# Side-chain swaps in a minibinder against a DUF4313 protein

The target was a DUF4313 domain-containing protein from Agathobacter rectalis, and the starting design was an 85-residue helical minibinder. All structures and binding effects described here were predicted by computer, and none was measured.

Target sequence: MERKEEVLEYDSSIEGKMEVVIDVSFYRQTKNLRLIMNKKDGEIIWGYGDMTAELGYVLPKYCAYLDVERFPDIEKFVVENGIGVFTGLQKTIGNVIYPMYLFNEMILAKISEDGLAEYENKGCDHFGK

Starting design: MSEEDWEERAEELLNELIEAVIRRLGRYMAEEELEEIVEEYDDREELHLELLRIYNRGLFEAGNFREAMIRISRANRRIIDRFRR

This is the structural model for those sequences.
């Protein structure tokens, strides 16, 4: 796990406010960016879930759909903490409209330096910058 | 809605998204630089995302990126909402 932790506040309308730390990774098949939320309870870290949604489409570098079905407040979290921006692009799967976000690589580096490096070395590099 | 109407609305939406980011970039980049980028991309979605990446990096360097990121996200959401009807 990346040791340079940035503790963020996730304000869940369902469970209330909690402290989270984010791991940066990627999905093996598509190589798309994967962001994993972990709940921090004092010194104990609990896996909470992927804030990104793997829909099976190869995405441009630093882009990801957010799992708004599982986490209704995730867009607010991402935007208010300055982690990424809503692109205006969306994908509809069934009854769910998944929004695509573009994440800031400098913020991702603060969150998970080693995880970002692995993503950049082994993940999708669609735009090549 | 017909298939043709859907395609026209989708194209309009994408063009509005692109236009919005270009307006923001115009405050930081010369018109000639923007035109070179626009001409480089055949795919309008790829163009939009590249322009947004450039804007996002520029915001971080400028030091007021958090408020600007909120504003662009909200602006893109408002554009989408106009096209939903």
């Amino acid at each position: 796990m990346e040791r340079k932790e940035e503790v963020l506040e996730y304000d869940s309308s369902i469970e209330g406010k909690m402290e989270v730390v984010i791991d940066v990774s990627f999905y093996r098949q598509t190589k798309n960016l994967r962001l994993i939320m972990n709940k921090k309870d004092g010194e104990i870290i609990w896996g909470y879930g992927d804030m990104t949604a793997e829909l099976g489409y190869v995405l441009p570098k630093y882009c990801a759909y957010l799992d708004v079905e599982r986490f209704p407040d995730i867009e607010k979290f991402v935007v208010e903490n300055g982690i990424g921006v809503f692109t205006g692009l969306q994908k509809t799967i069934g009854n769910v409209i998944y929004p695509m976000y573009l994440f800031n690589e400098m913020i991702l580096a603060k969150i998970s330096e080693d995880g970002l490096a692995e993503y950049e070395n082994k993940g999708c590099d669609h735009f090549g910058k | 809605m017909s298939e043709e109407d859907w395609e026209e609305r989708a194209e309009e939406l994408l063009n509005e998204l692109i236009e919005a980011v270009i307006r923001r970039l115009g405050r930081y980049m010369a018109e000639e630089e923007l035109e070179e980028i626009v001409e480089e991309y055949d795919d309008r979605e790829e163009l939009h995302l590249e322009l947004l990446r450039i804007y996002n990096r520029g915001l971080f360097e400028a030091g007021n990126f958090r408020e600007a990121m909120i504003r662009i996200s909200r602006a893109n959401r408002r554009i989408i909402d106009r096209f939903r009807r």

The binder sat on the target mainly through helices 3 and 4, which flanked the target's strand and loop from Gly84 to Leu89. Binder His48, Ser73 and Asn76 hydrogen-bonded to the backbone of that stretch, surrounded by nonpolar contacts. Further out, binder Arg57 and Arg77 formed salt bridges with target Glu105 and Glu75. Each mutant was made from, and compared with, the best design so far, called the parent.

(1) I80L raised predicted affinity. On helix 4, isoleucine had touched target Phe86 and Gly88; leucine kept Phe86 and reached Gln90, which lost its hydrogen bond from binder Arg77. Branching further from the backbone may have suited both the helix and this surface. The mutant became the parent.

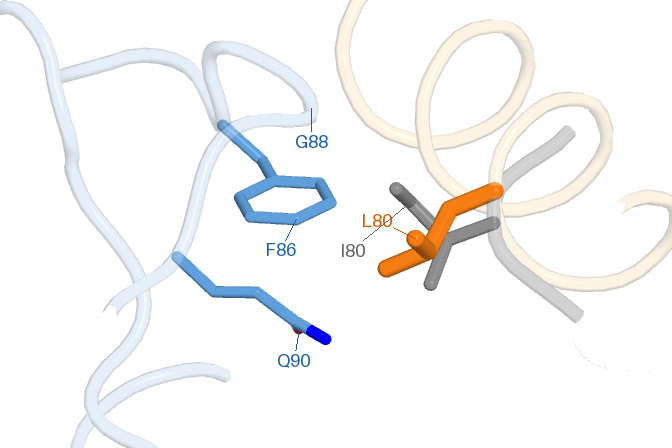
I80L beside target Phe86, Gly88 and Gln90, with the old side chain gray, the new one orange and target residues blue. Here and below, any dashes link polar atoms that lie close in one sampled model; only those that persist from model to model count as bonds in the text.

(2) V38I, L49I and N56M together were expected to enhance affinity. On helix 3, Met56 exchanged a backbone hydrogen bond to target Asn104 for packing against Val85, Leu102 and Asn104, plausibly covering exposed nonpolar surface. Ile49 kept target Pro60, Cys63 and Thr87 but gave up Leu89 and Met100, while position 38, on helix 2, stayed off the interface. Credit could not be divided, and all three were carried forward.

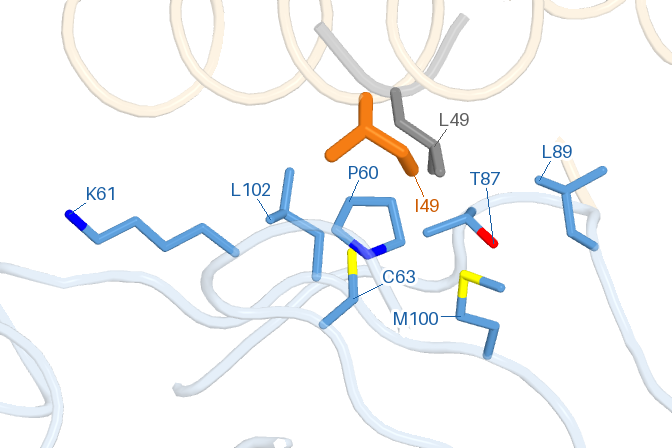
L49I among target Pro60, Cys63, Thr87, Leu89 and Met100.

(3) F60R with S73F scored far below the parent. Arg60 kept target Met106 but lost Ile107. Phe73 lay against target Val79 and Phe86, without serine's hydrogen bond to the Phe86 backbone. A bulky ring replacing a small polar anchor was a likely cause, though not an isolated one.

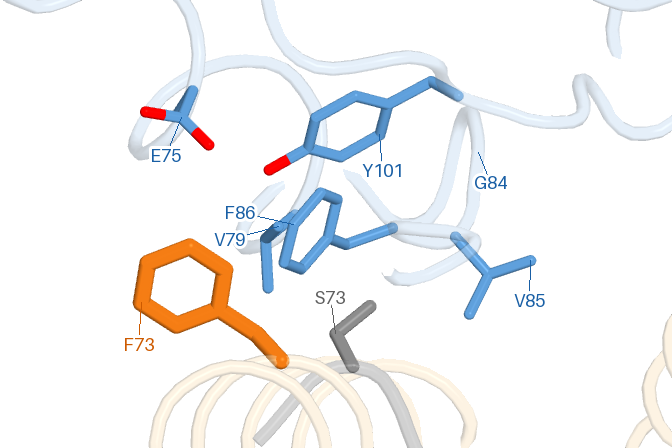
S73F near target Val79, Val85 and Phe86.

(4) The combination of I49V, L52W and F60Y was predicted to bind worse. The shorter Val49 lost target Thr87, as did Trp52, which only grazed Leu102. Tyr60 kept its contacts and added a hydrogen bond to target Lys110, apparently too little to offset the thinner packing around Thr87.

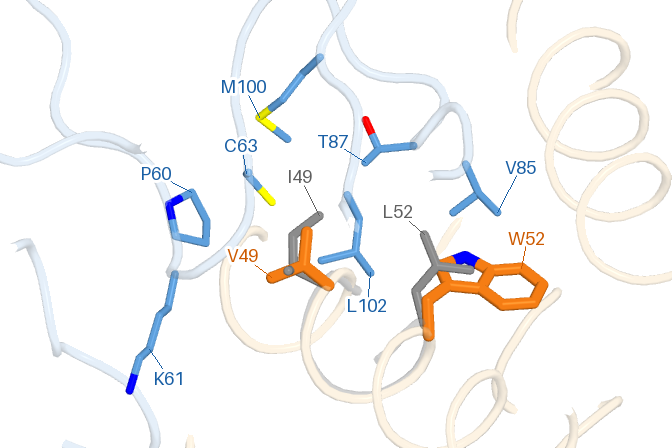
I49V and L52W near target Pro60, Cys63, Thr87 and Leu102.

(5) H48Y left predicted affinity essentially unchanged, and the parent stayed. Tyrosine preserved histidine's hydrogen bond to the target's Thr87 backbone and also leaned on Thr87 and Leu89. Either polar ring seemed able to serve here.

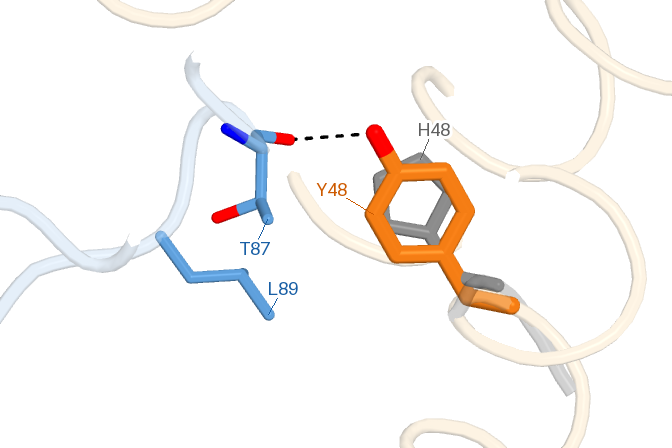
H48Y beside target Thr87 and Leu89.

(6) Pairing H48Y with R66K also scored level with the parent. Tyr48 behaved as before. On helix 4, Lys66 still touched target Asn81 but lacked arginine's hydrogen bond to its backbone, suggesting that this bond contributed little.

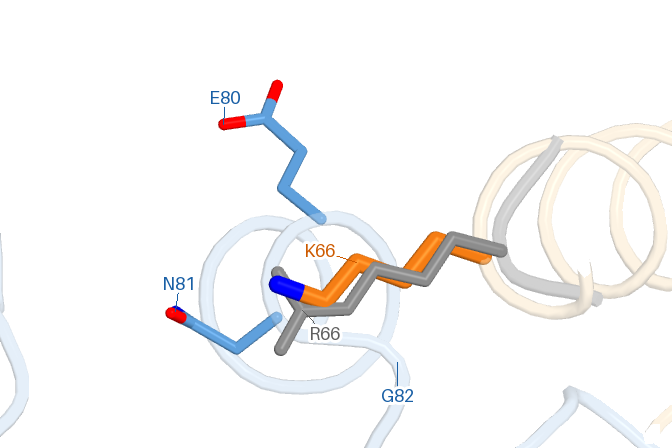
R66K near target Glu80, Asn81 and Gly82.

(7) E46T with N76R was disfavored by the calculation. Thr46 lost glutamate's faint contact with the target's C-terminal residues, and the long Arg76 hydrogen-bonded to the backbone of target Thr87 instead of Phe86. Asparagine's short amide may have fitted this backbone better, although either swap could have contributed.

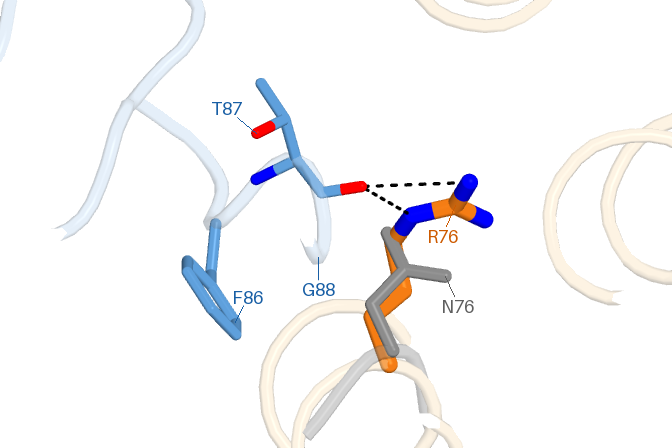
N76R beside target Phe86, Thr87 and Gly88.

(8) F65M and R84K made no appreciable difference to predicted binding. Met65 retained phenylalanine's contact with target Ile107 and added Asn104, while Lys84, like the arginine, only skimmed target Gln90. Both swaps conserved the general character of the side chain, and neither was kept.

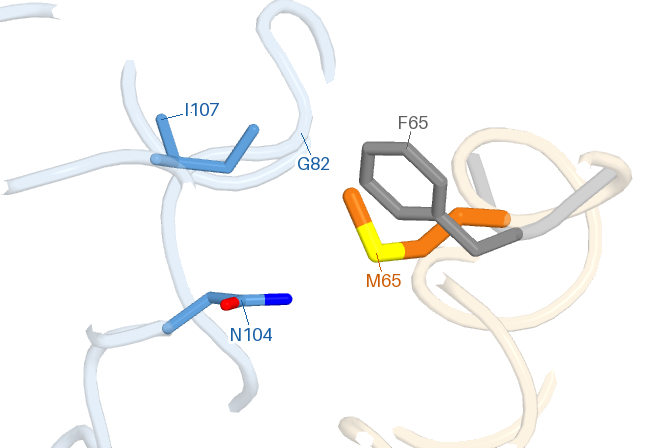
F65M near target Gly82, Asn104 and Ile107.

(9) M69A scored about the same as the parent. Methionine had rested on target Gly82, Gly84 and Val85, which alanine hardly reached. Binder Phe65 gained contacts with target Gly82 and Asn104, perhaps compensating for the missing bulk.

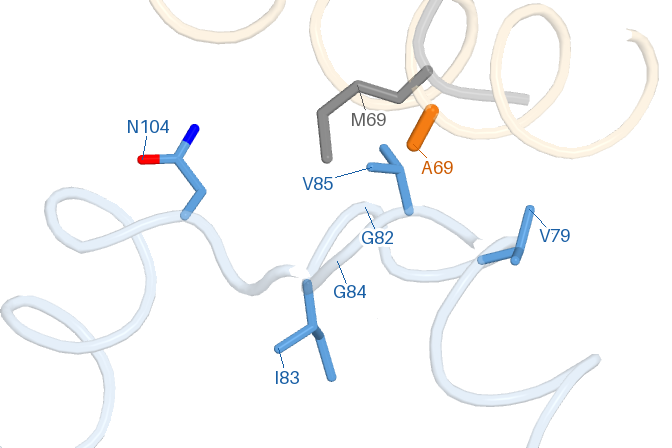
M69A facing target Gly82, Gly84 and Val85.

(10) R66K alone was neutral in the calculation. Lysine stayed against target Asn81, and this time hydrogen-bonded to the Glu80 backbone in place of Asn81's. Either flexible, positive side chain appeared adequate beside this loop.

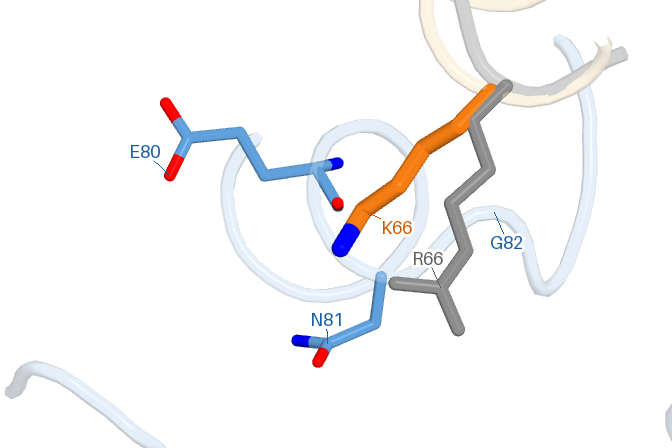
R66K beside target Glu80, Asn81 and Gly82.

(11) With N76V, predicted affinity fell steeply. Valine touched target Phe86, but its nonpolar side chain could not replace asparagine's hydrogen bond to that residue's backbone, and the Thr87 contact vanished. As a lone swap, it tied the loss to position 76, probably through a backbone group left without its partner.

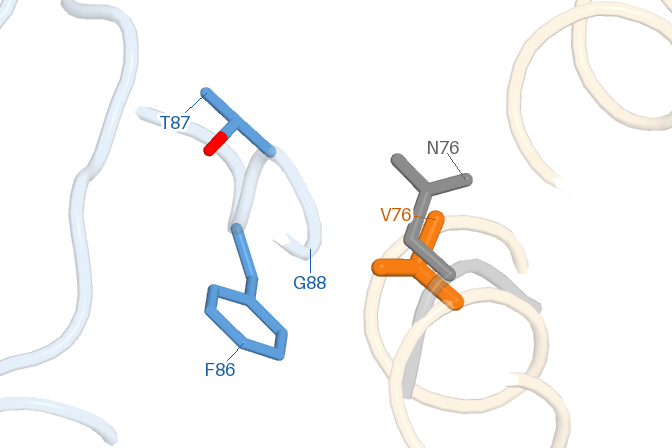
N76V next to target Phe86, Thr87 and Gly88.

(12) R57G with R77E neither raised nor lowered predicted affinity noticeably. The salt bridges to target Glu105 and Glu75 both disappeared, though Glu77 still lay against Phe86. Exposed ion pairs compete with water, which may explain why these counted for so little.

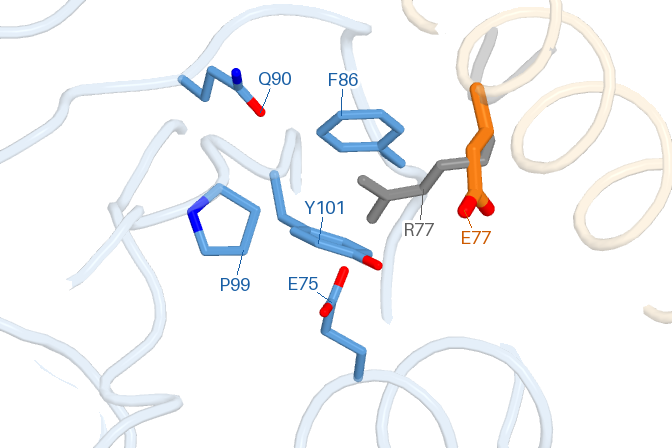
R77E near target Glu75, Phe86 and Gln90.

(13) L17F, E45K and I70R were expected to reduce affinity greatly. Phe17, on helix 1, kept leucine's contacts with target Gly88 and Leu89, whereas Lys45 lost Leu89. Arg70 still met target Val79 and gained a hydrogen bond to the Glu80 backbone, but binder Ser73 lost Val79. Placing a charge against that valine may have been costly, though the contacts singled out no cause.

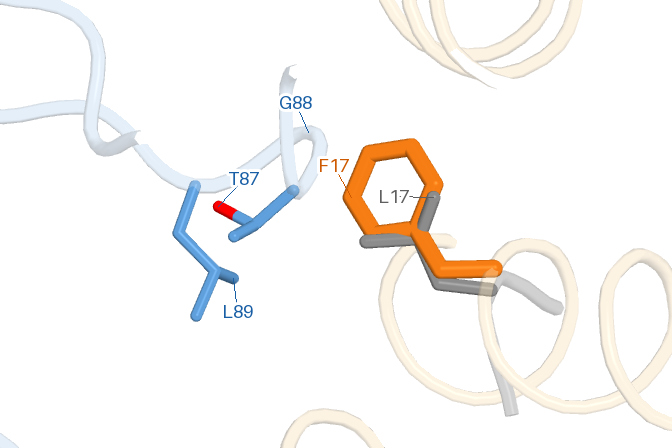
L17F beside target Thr87, Gly88 and Leu89.

(14) E46D with F60K roughly matched the parent's predicted binding. Asp46 turned a marginal contact into a hydrogen bond with target His126 and packing against Phe127, while Lys60 held Met106 but lost Ile107. Gain and loss may have cancelled, or both may have been small.

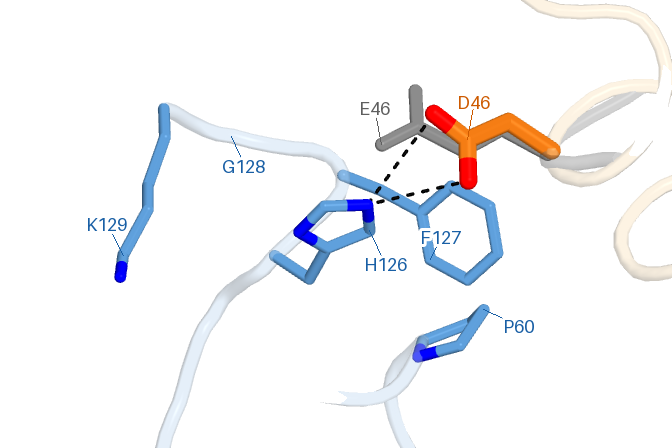
E46D near target His126, Phe127, Gly128 and Lys129.

(15) The mutant carrying M69D, I70N and S73G was predicted to bind far worse. It could not be placed reliably on the target, so its contacts were unknown. The swaps removed nonpolar side chains facing target Val79 and Val85, along with the hydroxyl that bonded to Phe86; glycine may also have destabilized helix 4.

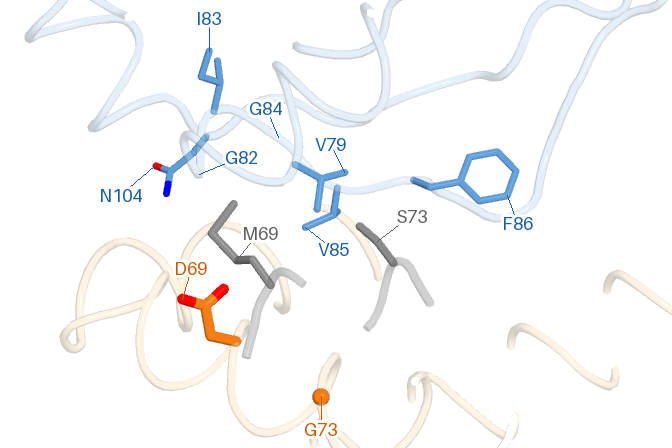
M69D and S73G, laid onto the parent's pose, near target Val79, Gly84, Val85 and Phe86.

(16) Predicted affinity fell with M69H and N76Q. His69 kept methionine's contacts with target Gly82, Gly84 and Val85. Gln76 touched target Phe86 and Thr87 but made no hydrogen bond to the Phe86 backbone. Its extra methylene probably misplaced the amide, consistent with arginine and valine also losing this bond.

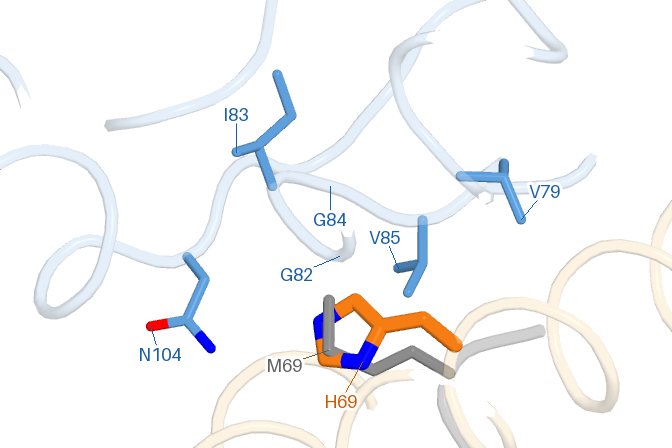
M69H facing target Gly82, Gly84 and Val85.

(17) G58K with F65P was favored by the calculation and became the parent. Neither new residue touched the target steadily, and position 65 gave up target Ile107, although binder Phe60 gained Asn104. The contacts did not readily explain the gain. Lysine suits a helix better than glycine, and proline is often comfortable at a helix's start, so the binder's own fold may have benefited.

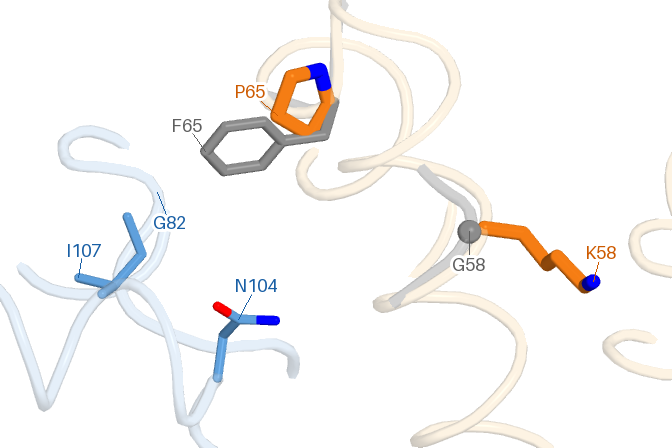
F65P and G58K with target Gly82, Asn104 and Ile107.

(18) E45F, H48R and R66K together scored below the new parent. Phe45 spread from target Leu89 onto Pro60, Met100 and Phe127. Arg48 kept the bond to the target's Thr87 backbone but lost Leu89, and Lys66 lost its bond to Glu80. Since R66K had been neutral earlier, the other swaps were likelier causes, despite phenylalanine's wider contact.

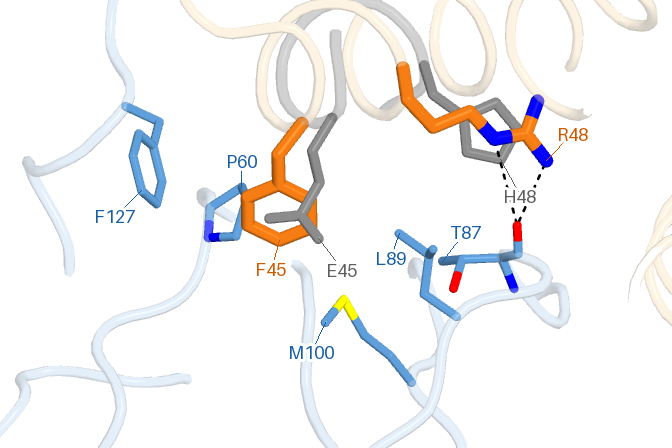
E45F and H48R near target Pro60, Thr87, Leu89, Met100 and Phe127.

(19) E46Q, M56L and R66N left predicted affinity about where it was, and were not kept. Gln46 traded a hydrogen bond to target His126 for contact with Phe127, and Asn66 lost the bond to Glu80. Leu56 lost target Asn104 but still covered Val85 and Leu102, perhaps the more important part of methionine's role.

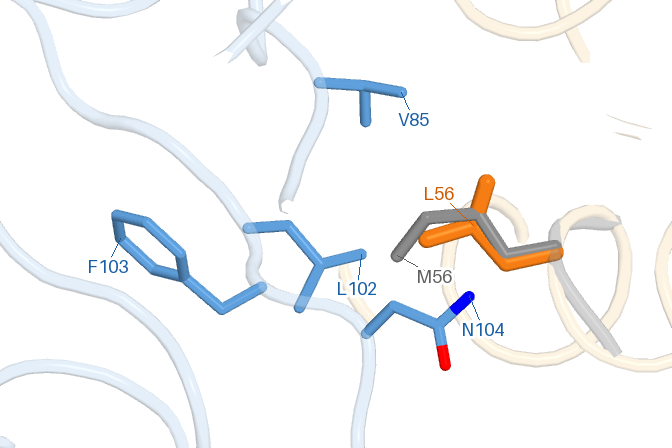
M56L beside target Val85, Leu102 and Asn104.

The best design was mutant 17, carrying V38I, L49I, N56M, G58K, F65P and I80L. It was predicted to bind far better than the starting design, and its interface was modelled with confidence.

Final design: MSEEDWEERAEELLNELIEAVIRRLGRYMAEEELEEIIEEYDDREELHIELLRIYMRKLFEAGNPREAMIRISRANRRILDRFRR

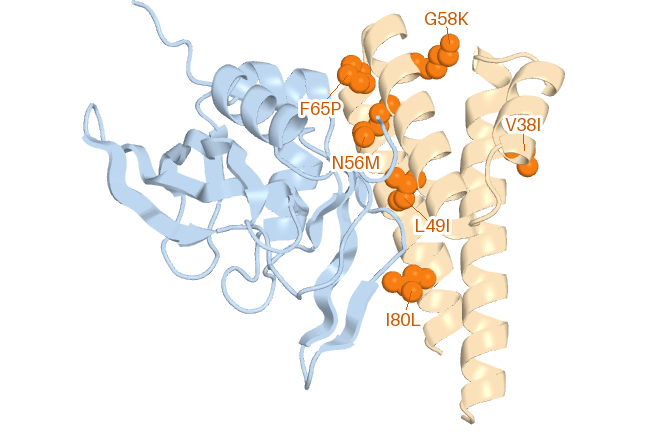
The final complex, with the target pale blue, the binder pale orange and side chains differing from the start as orange spheres.

Overall, the predictions favored a binder that hydrogen-bonded to the target's backbone at Phe86 and Thr87. Asparagine at binder position 76 had the firmest support, with serine at 73 less directly supported and histidine or tyrosine acceptable at 48. Around these they favored aliphatic side chains: Ile49 and Leu52 at target Thr87, methionine or leucine at 56 over target Val85 and Leu102, Ile70 at target Val79, and Leu80 at target Phe86 and Gln90. Binder Lys58 and Pro65 helped as a pair without steady target contact, whereas the salt bridges from positions 57 and 77, the hydrogen bond from 66 and the bulk of 69 appeared dispensable.

The calculations argued most clearly against replacing binder Asn76. On evidence from combined swaps only, they also disfavored large rings at 45, 52 or 73, a charge at 70, and stripping positions 69, 70 and 73 of their packing together.